# Side-chain replacements in a nanobody designed against RelE

The target was RelE, the toxin of an addiction module from the Parcubacteria group.

Target sequence: MRRINLTARAQKFLHKLPPKHERQVVGKIASLADNPLPSDSKQLTGYALLRRADIGEYRIIYDTEKTTLFVILIGRRNDSDVYKELRRAM

Starting nanobody sequence: QVQLQESGGGLVQPGGSLRLSCAASGSVKRYLFMGWYRQTPGNQRELVATIWSTGFVIYADSLKGRFTISRENAENTVYLQMNSLKPEDTAIYYCKYMGIRSPFDSTDYWGQGTQVTVSS

In silico complex, binder last:
Amino acid sequence: MRRINLTARAQKFLHKLPPKHERQVVGKIASLADNPLPSDSKQLTGYALLRRADIGEYRIIYDTEKTTLFVILIGRRNDSDVYKELRRAM
Amino acid sequence: QVQLQESGGGLVQPGGSLRLSCAASGSVKRYLFMGWYRQTPGNQRELVATIWSTGFVIYADSLKGRFTISRENAENTVYLQMNSLKPEDTAIYYCKYMGIRSPFDSTDYWGQGTQVTVSS
């Protein structure tokens, strides 16, 4: 299982969630650290090294390497602000 | 499978300091973060601070500057140094451990809480 590293922004978003949603999102992150290319993930359009995966109403934008899962952003699936934030960070 | 033992709470005068400890035992493996939350009667638990397995630290926005979270290297023990305490810091302080069991299971664990009372 890969090491897990989250950006400060992703960590803050996670800590604002209700406890049940926090557990669900953490569970998905742990799953991605074991297998970063699950069938429900997709390459993020316009960002060859980034992928997205969803859990419930949340979307995880991440980059994977041999030993580390990098969670770049976490947001709501239908919130265009996640993609706006991503463009500013890149 | 993970048990948390908090200590270090008690009664202190305004302006005083306390250091809380939380030791994790049992099937302690990889954790994502450990941290401290607090609760007053009639309210929900609120975040105080977390320290992530990478060493990164997050504090609640309202609590900057007076509290410091740290950990023992190689041990699953975290500390909360609380300085310049005020009556509004009176609460039960809970340790939280966010564990990773497997790709399909993550589990939070909570301590039983330690009372901090700040009064003259």
């Amino acid at each position: 299982m890969r090491r897990i590293n989250l950006t400060a922004r992703a960590q803050k978003f996670l800590h604002k969630l209700p406890p049940k949603h926090e557990r669900q999102v953490v569970g998905k992150i742990a799953s991605l650290a074991d297998n970063p290319l699950p069938s429900d993930s997709k390459q993020l359009t316009g960002y060859a090294l980034l992928r997205r995966a969803d859990i419930g109403e949340y979307r995880i934008i991440y980059d994977t390497e041999k030993t580390t899962l990098f969670v770049i952003l976490i947001g709501r699936r239908n919130d265009s602000d996640v993609y706006k934030e991503l463009r500013r960070a890149m | 499978q993970v048990q948390l033992q908090e200590s270090g709470g008690g009664l202190v005068q305004p302006g005083g300091s306390l250091r809380l400890s939380c030791a994790a035992s049992g099937s302690v493996k990889r954790y994502l973060f450990m941290g401290w939350y607090r609760q007053t009667p009639g309210n929900q638990r609120e975040l105080v601070a977390t320290i992530w397995s990478t060493g990164f630290v997050i504090y609640a926005d309202s609590l900057k500057g007076r509290f410091t979270i740290s950990r023992e290297n190689a041990e699953n023990t975290v500390y909360l140094q609380m300085n310049s305490l005020k009556p509004e810091d009176t609460a039960i302080y809970y340790c939280k451990y966010m564990g990773i069991r497997s790709p399909f299971d993550s589990t939070d664990y909570w301590g039983q809480g330690t009372q901090v009372t700040v009064s003259s």

The site comprised the target's N-terminal segment and strand (Met1 to Leu6), a helical stretch carrying Gln11 and His15, and another carrying Glu22, Arg23, Val26 and Ser31. The binder's CDR1 loop lay near the N-terminus, CDR2 met the first helical stretch, and CDR3 met the second. Numbering is sequential along each chain and follows no antibody scheme.

All structures, and all judgments of whether binding rose, fell or held, were computed rather than measured. Each design was made from the current lead, initially the starting nanobody, and compared with it.

## Tryptophan 52 to alanine

Binder Trp52 in CDR2 lay against target Leu6, Gln11, Leu14 and His15, and hydrogen-bonded to Gln11 and His15. Its replacement with alanine lowered predicted affinity, and the lead was kept. The design could not be placed reliably on the target, probably because a methyl group supplies neither the indole's broad surface nor its hydrogen-bond donor.

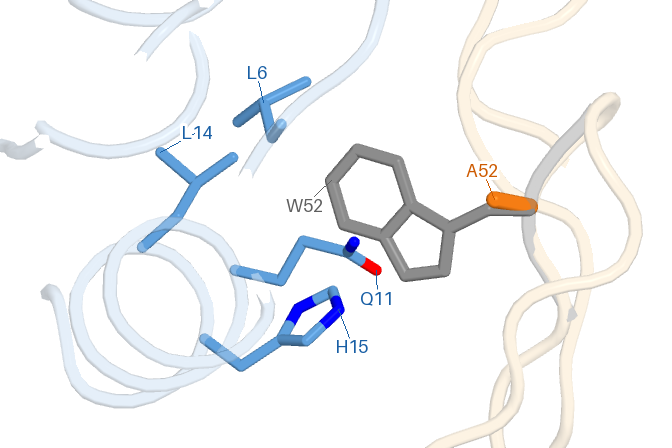
Tryptophan 52 to alanine, overlaid on the earlier pose, with the old side chain gray, the new one orange, and target Leu6, Gln11, Leu14 and His15 blue. Dashes in these pictures mark polar contacts in a single prediction; the text goes by what most predictions agree on, which may be fewer bonds.

## Isoleucine 58 to valine

Binder Ile58 in CDR2 contacted target Gln11 and His15. With valine in its place, binding was expected to be about the same, and isoleucine was retained. Valine touched only His15, suggesting that the contact with Gln11 contributed little.

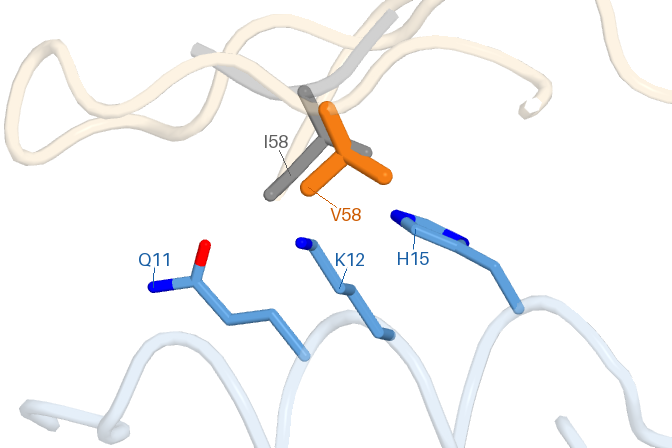
Isoleucine 58 to valine, beside target Gln11, Lys12 and His15.

## Lysine 29 to leucine and phenylalanine 33 to tyrosine

In the binder's CDR1, Lys29 had no consistent partner, while Phe33 rested on target His15. Predicted binding went up with leucine and tyrosine, and this design became the current lead.

Tyr33 kept the His15 contact and added a hydrogen bond to target Glu22, while Leu29 grazed target Met1. Elsewhere, binder Trp52 lost its hydrogen bond to target Gln11, and binder Pro103 its packing against target Ser31. A phenolic hydroxyl suits a carboxylate and may explain the gain, but neither replacement was tested alone.

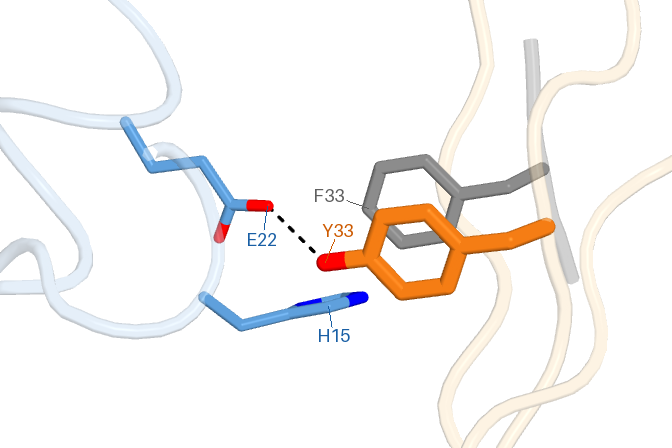
Phenylalanine 33 to tyrosine, beside target His15 and Glu22.

## Lysine 96 to threonine

Binder Lys96 in CDR3 formed a salt bridge with target Glu22. Threonine sharply lowered predicted affinity and was not adopted. No dependable complex emerged, most likely because a short, neutral side chain could neither reach the carboxylate nor balance its charge.

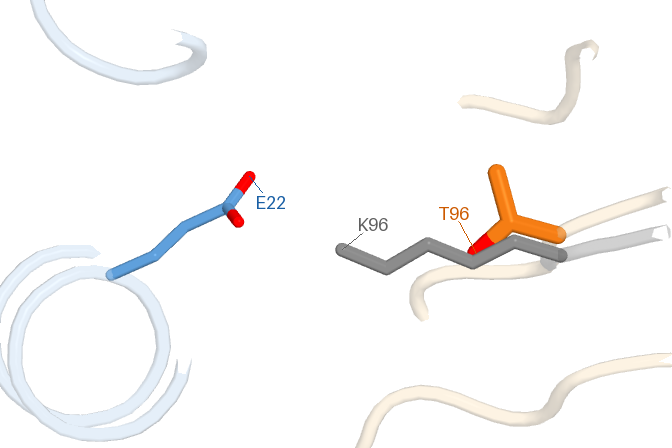
Lysine 96 to threonine, beside target Glu22.

## Tryptophan 52 to threonine and serine 106 to leucine

Binder Trp52 contacted target Gln11 and His15, hydrogen-bonding to the latter. Binder Ser106 in CDR3 touched target Val26 and hydrogen-bonded to the backbone of Arg23 and Gly27. With both replaced, binding was expected to be severely compromised, and the lead stood. The model found no convincing bound arrangement. Loss of the indole, as with alanine, or crowding by leucine could have been responsible.

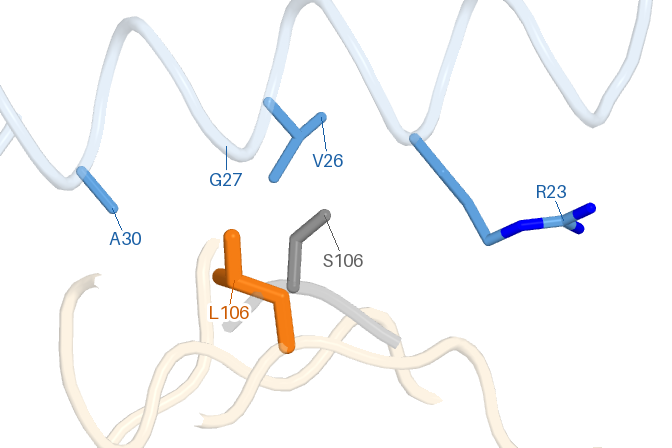
Serine 106 to leucine, beside target Arg23, Val26, Gly27 and Ala30.

## Tyrosine 33 to valine and isoleucine 100 to valine

Binder Tyr33 engaged target His15 and Glu22, and binder Ile100 in CDR3 lay against target Met1 and Ala30. Predicted binding fell steeply with the two valines, which were discarded. The binder's position became uncertain. Both replacements removed packing surface and one removed a hydroxyl, so either could have contributed.

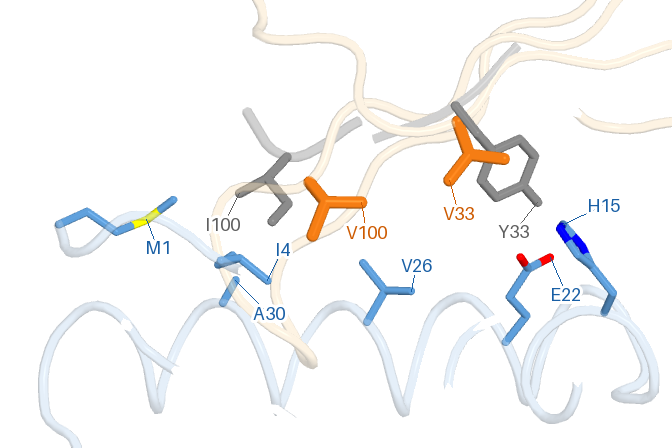
Tyrosine 33 and isoleucine 100 to valine, overlaid on the earlier pose, with target Met1, His15, Glu22 and Ala30.

## Isoleucine 58 to glutamine

In the current lead, binder Ile58 touched target Gln11, Lys12 and His15. Glutamine greatly reduced predicted affinity and was not kept. No reliable interface was obtained. Since valine was tolerated, this position probably favored a compact, nonpolar group against the carbon portions of those polar target residues.

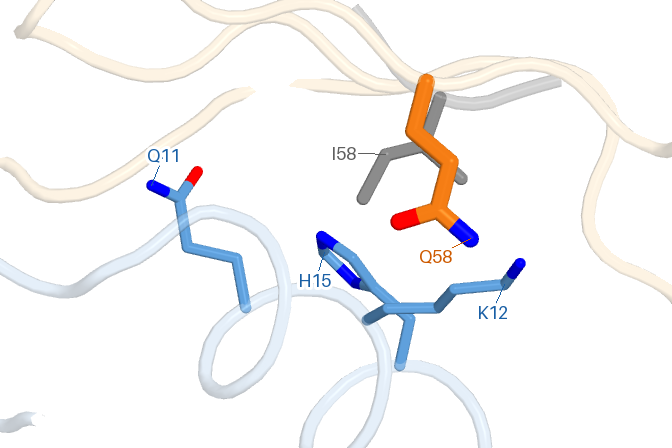
Isoleucine 58 to glutamine, beside target Gln11, Lys12 and His15.

## Proline 103 to valine

Binder Pro103 in CDR3 contacted target Met1 and Asp34 and shared a backbone hydrogen bond with target Ser31. With valine there, binding was expected to be much weaker, and proline stayed. The design had no well-defined placement. The proline ring restricts the backbone and may have held the loop in shape for that hydrogen bond.

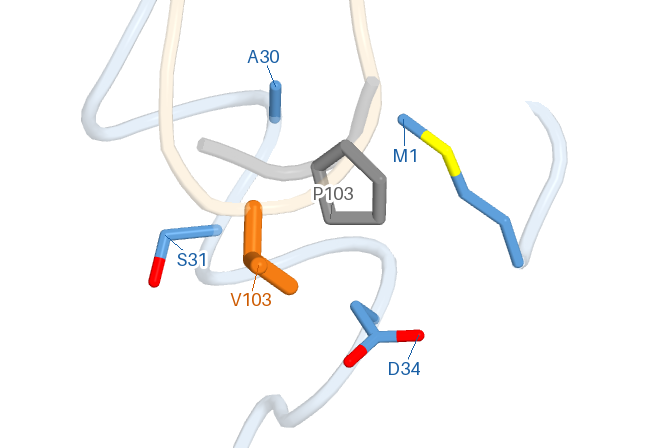
Proline 103 to valine, beside target Met1, Ala30, Ser31 and Asp34.

## Leucine 29 to valine and proline 103 to isoleucine

Binder Leu29 only brushed target Met1, whereas binder Pro103 engaged target Met1, Ser31 and Asp34. Predicted binding went down with this pair, leaving the lead unchanged. Val29 had no persistent contact, and Ile103 merely skimmed target Gly27, Ala30 and Ser31, without the backbone hydrogen bond. This fitted a shaping role for proline, although the contacts did not explain why the loss was milder than with Val103 alone.

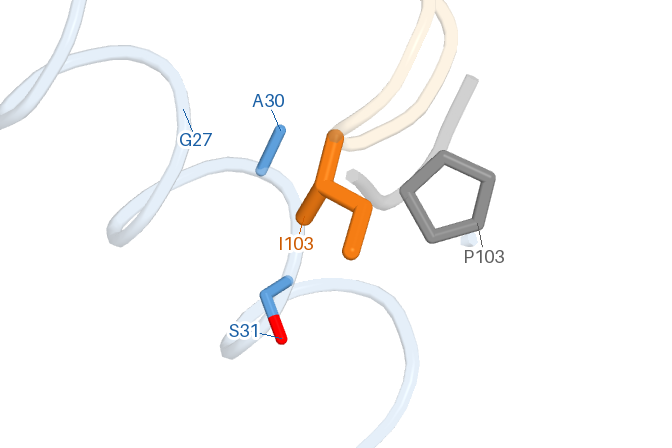
Proline 103 to isoleucine, with the earlier binder overlaid on the new pose, beside target Gly27, Ala30 and Ser31.

## Serine 106 to threonine and aspartate 108 to phenylalanine

Binder Ser106 met target Val26 and the backbone of Arg23 and Gly27, while binder Asp108 lay against target Arg23 in a salt bridge. The two replacements lowered predicted affinity substantially and were dropped. No trustworthy complex resulted. Loss of the charge pair was a plausible cause, but threonine's added methyl group could not be excluded.

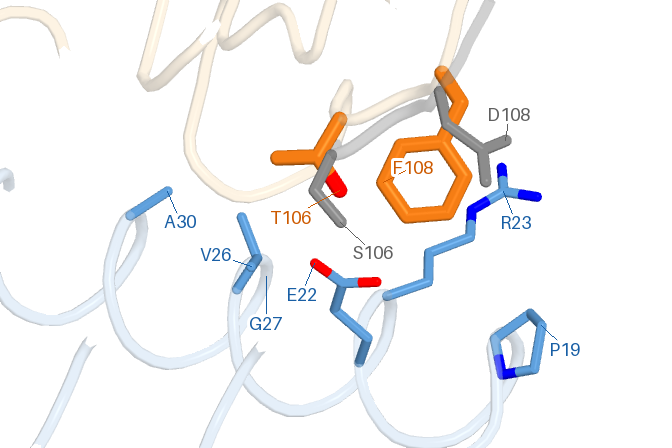
Serine 106 to threonine and aspartate 108 to phenylalanine, near target Pro19, Glu22, Arg23 and Val26.

## Methionine 98 to valine and serine 106 to proline

Binder Met98 in CDR3 rested against target Glu22, and binder Ser106 against the same helix at target Arg23, Val26 and Gly27. Predicted binding dropped sharply with valine and proline, and the lead was retained. The binding mode was unresolved. Valine lacks methionine's reach and proline lacks serine's hydrogen-bond donors, but this design could not separate the two effects.

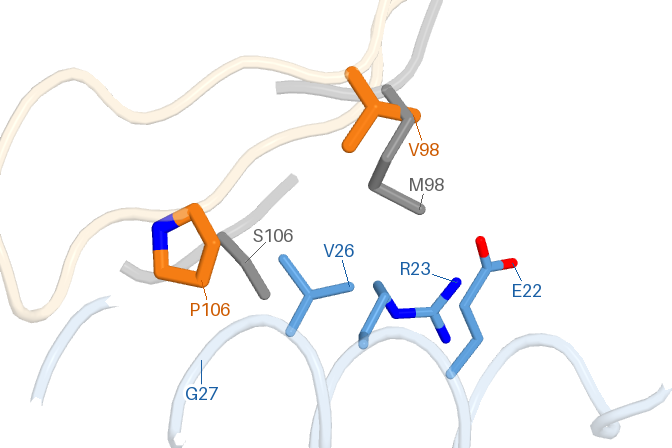
Methionine 98 to valine and serine 106 to proline, beside target Glu22, Arg23, Val26 and Gly27.

## Proline 103 to histidine

Binder Pro103, which met target Met1, Ser31 and Asp34, was replaced with histidine. Binding was expected to be heavily compromised, and the design was set aside. It could not be positioned with confidence. Losses with both aliphatic and polar aromatic residues suggested that proline's backbone geometry was what mattered.

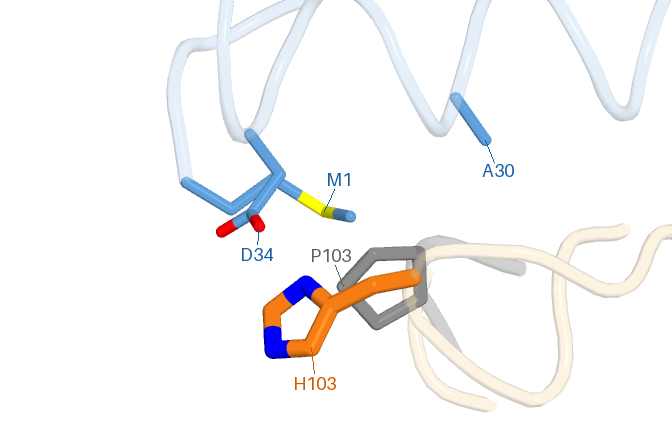
Proline 103 to histidine, beside target Met1, Ala30 and Asp34.

## Phenylalanine 56 to isoleucine

Binder Phe56 in CDR2 covered target Ala8, Gln11 and Lys12. Predicted binding rose with isoleucine, which joined Leu29 and Tyr33 in the current lead. Ile56 made only light contact with target Leu6 and Gln11, so the contacts did not explain the gain. A smaller side chain may have let the loop settle more comfortably.

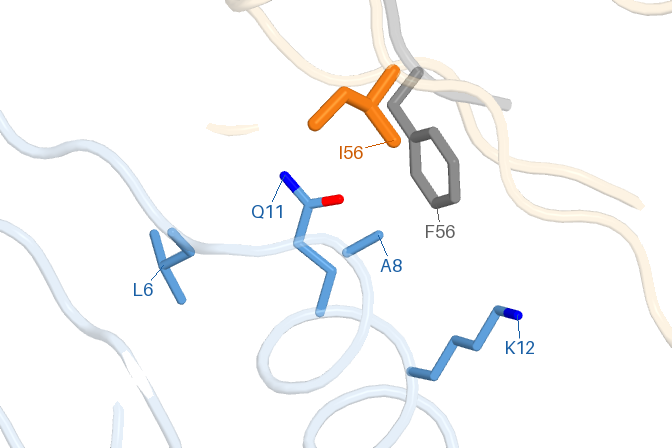
Phenylalanine 56 to isoleucine, beside target Leu6, Ala8, Gln11 and Lys12.

## Leucine 32 to isoleucine and threonine 54 to alanine

Binder Leu32 in CDR1 contacted target Val26, and binder Thr54 in CDR2 grazed target Asn5 and Gln11. These replacements lowered predicted affinity and were not carried forward.

Ile32 still met Val26, and Ala54 brushed target Ile4. Binder Arg30 gained contact with target Ile4, binder Trp52 a hydrogen bond to target Gln11, and binder Asp61 a salt bridge with target Lys12. However, binder Ile58, Pro103 and Ser106 lost their packing against target His15, Asp34 and Val26, respectively. The binder appeared to have shifted unfavorably, through either replacement or both.

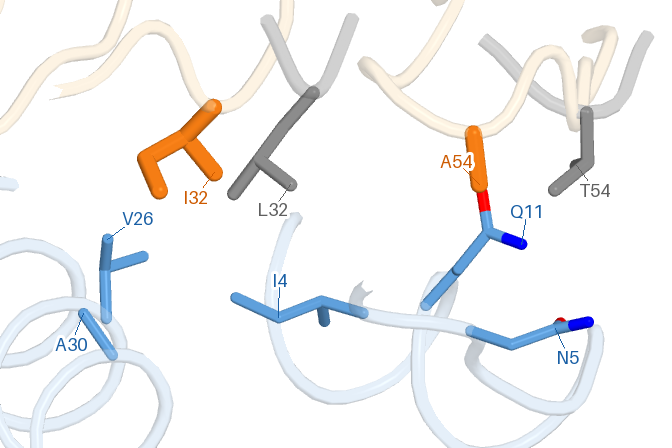
Leucine 32 to isoleucine and threonine 54 to alanine, near target Ile4, Asn5, Gln11 and Val26.

## Arginine 30 to glutamine

Binder Arg30 in CDR1 touched target Met1 and hydrogen-bonded to its backbone. With glutamine, binding was expected to be greatly improved, and this design became the current lead. Gln30 lay along target Met1, Arg3 and Ile4 and hydrogen-bonded to the backbone of Arg2 and Ile4. An amide both donates and accepts hydrogen bonds, which probably suited the exposed strand backbone. Removing a positive charge near target Arg2 and Arg3 may also have helped.

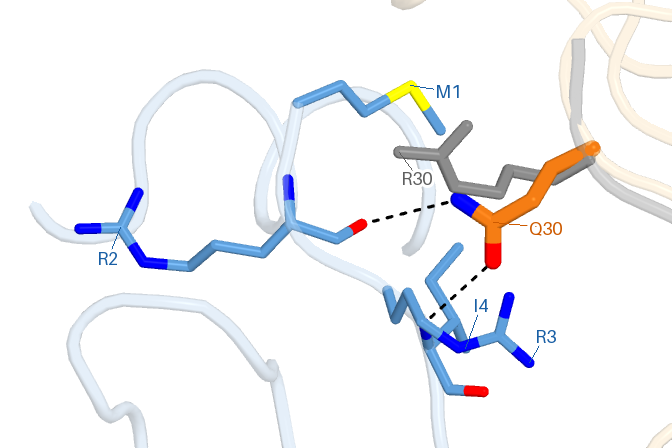
Arginine 30 to glutamine, beside target Met1, Arg2, Arg3 and Ile4.

## Serine 106 to proline

Binder Ser106 now touched target Val26 and hydrogen-bonded to the backbone of target Arg23. Predicted binding stayed roughly level with proline, and serine was kept. Pro106 sat against target Val26 and Gly27, perhaps offsetting the lost bond through packing. This pointed toward binder Val98 in the earlier paired loss, although the lead had since changed.

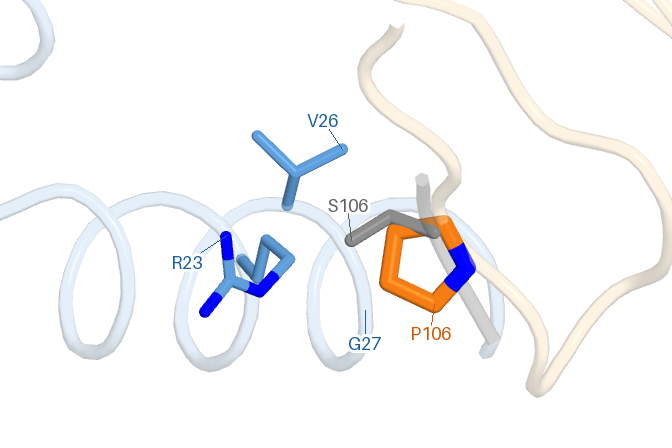
Serine 106 to proline, beside target Arg23, Val26 and Gly27.

## Isoleucine 58 to leucine and serine 106 to tyrosine

Binder Ile58 contacted target Gln11, Lys12 and His15, and binder Ser106 engaged target Arg23 and Val26. Leucine and tyrosine together cut predicted affinity sharply, and the lead stood.

Leu58 kept Lys12 and His15, while Tyr106 touched only target Gly27. Binder Trp52 regained its bond to target Gln11 and its contact with target Leu14, but target Ser31 lost both its backbone bond to binder Pro103 and its contact with binder Phe104. The bulky tyrosine may have displaced CDR3, though its effect was not isolated.

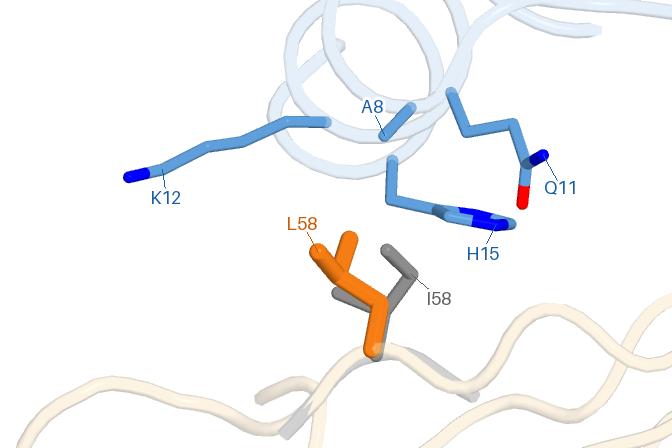
Isoleucine 58 to leucine, beside target Ala8, Gln11, Lys12 and His15.

## The resulting design and what the target favored

The best design carried lysine 29 to leucine, arginine 30 to glutamine, phenylalanine 33 to tyrosine and phenylalanine 56 to isoleucine. It was predicted to bind far better than the starting nanobody, with a confidently modelled interface.

Final sequence: QVQLQESGGGLVQPGGSLRLSCAASGSVLQYLYMGWYRQTPGNQRELVATIWSTGIVIYADSLKGRFTISRENAENTVYLQMNSLKPEDTAIYYCKYMGIRSPFDSTDYWGQGTQVTVSS

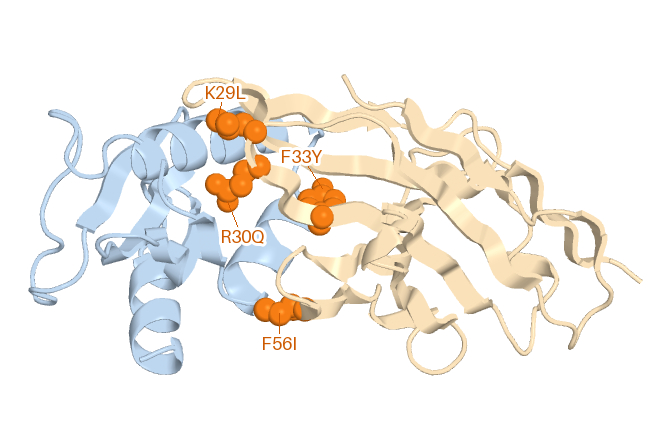
The final complex, with the target pale blue, the binder pale orange, and side chains that differ from the start as orange spheres.

At the target's N-terminal strand, the predictions favored a neutral amide at binder position 30, the source of the largest gain. Around target His15, they favored the binder's large aromatic Trp52, isoleucine or valine at 58, and isoleucine over phenylalanine at nearby 56. Target Glu22 was best served by binder Lys96. Binder Tyr33 and Met98 beside that glutamate, and Asp108 opposite target Arg23, also appeared useful, although the evidence came only from paired replacements. Along the same helix, the predictions favored proline at binder position 103 and a compact serine or proline at 106.

They argued against shrinking binder Trp52, removing the charge of Lys96, placing a polar amide at 58 or replacing Pro103 and, less directly, against bulk at 106 or loss of the acid at 108.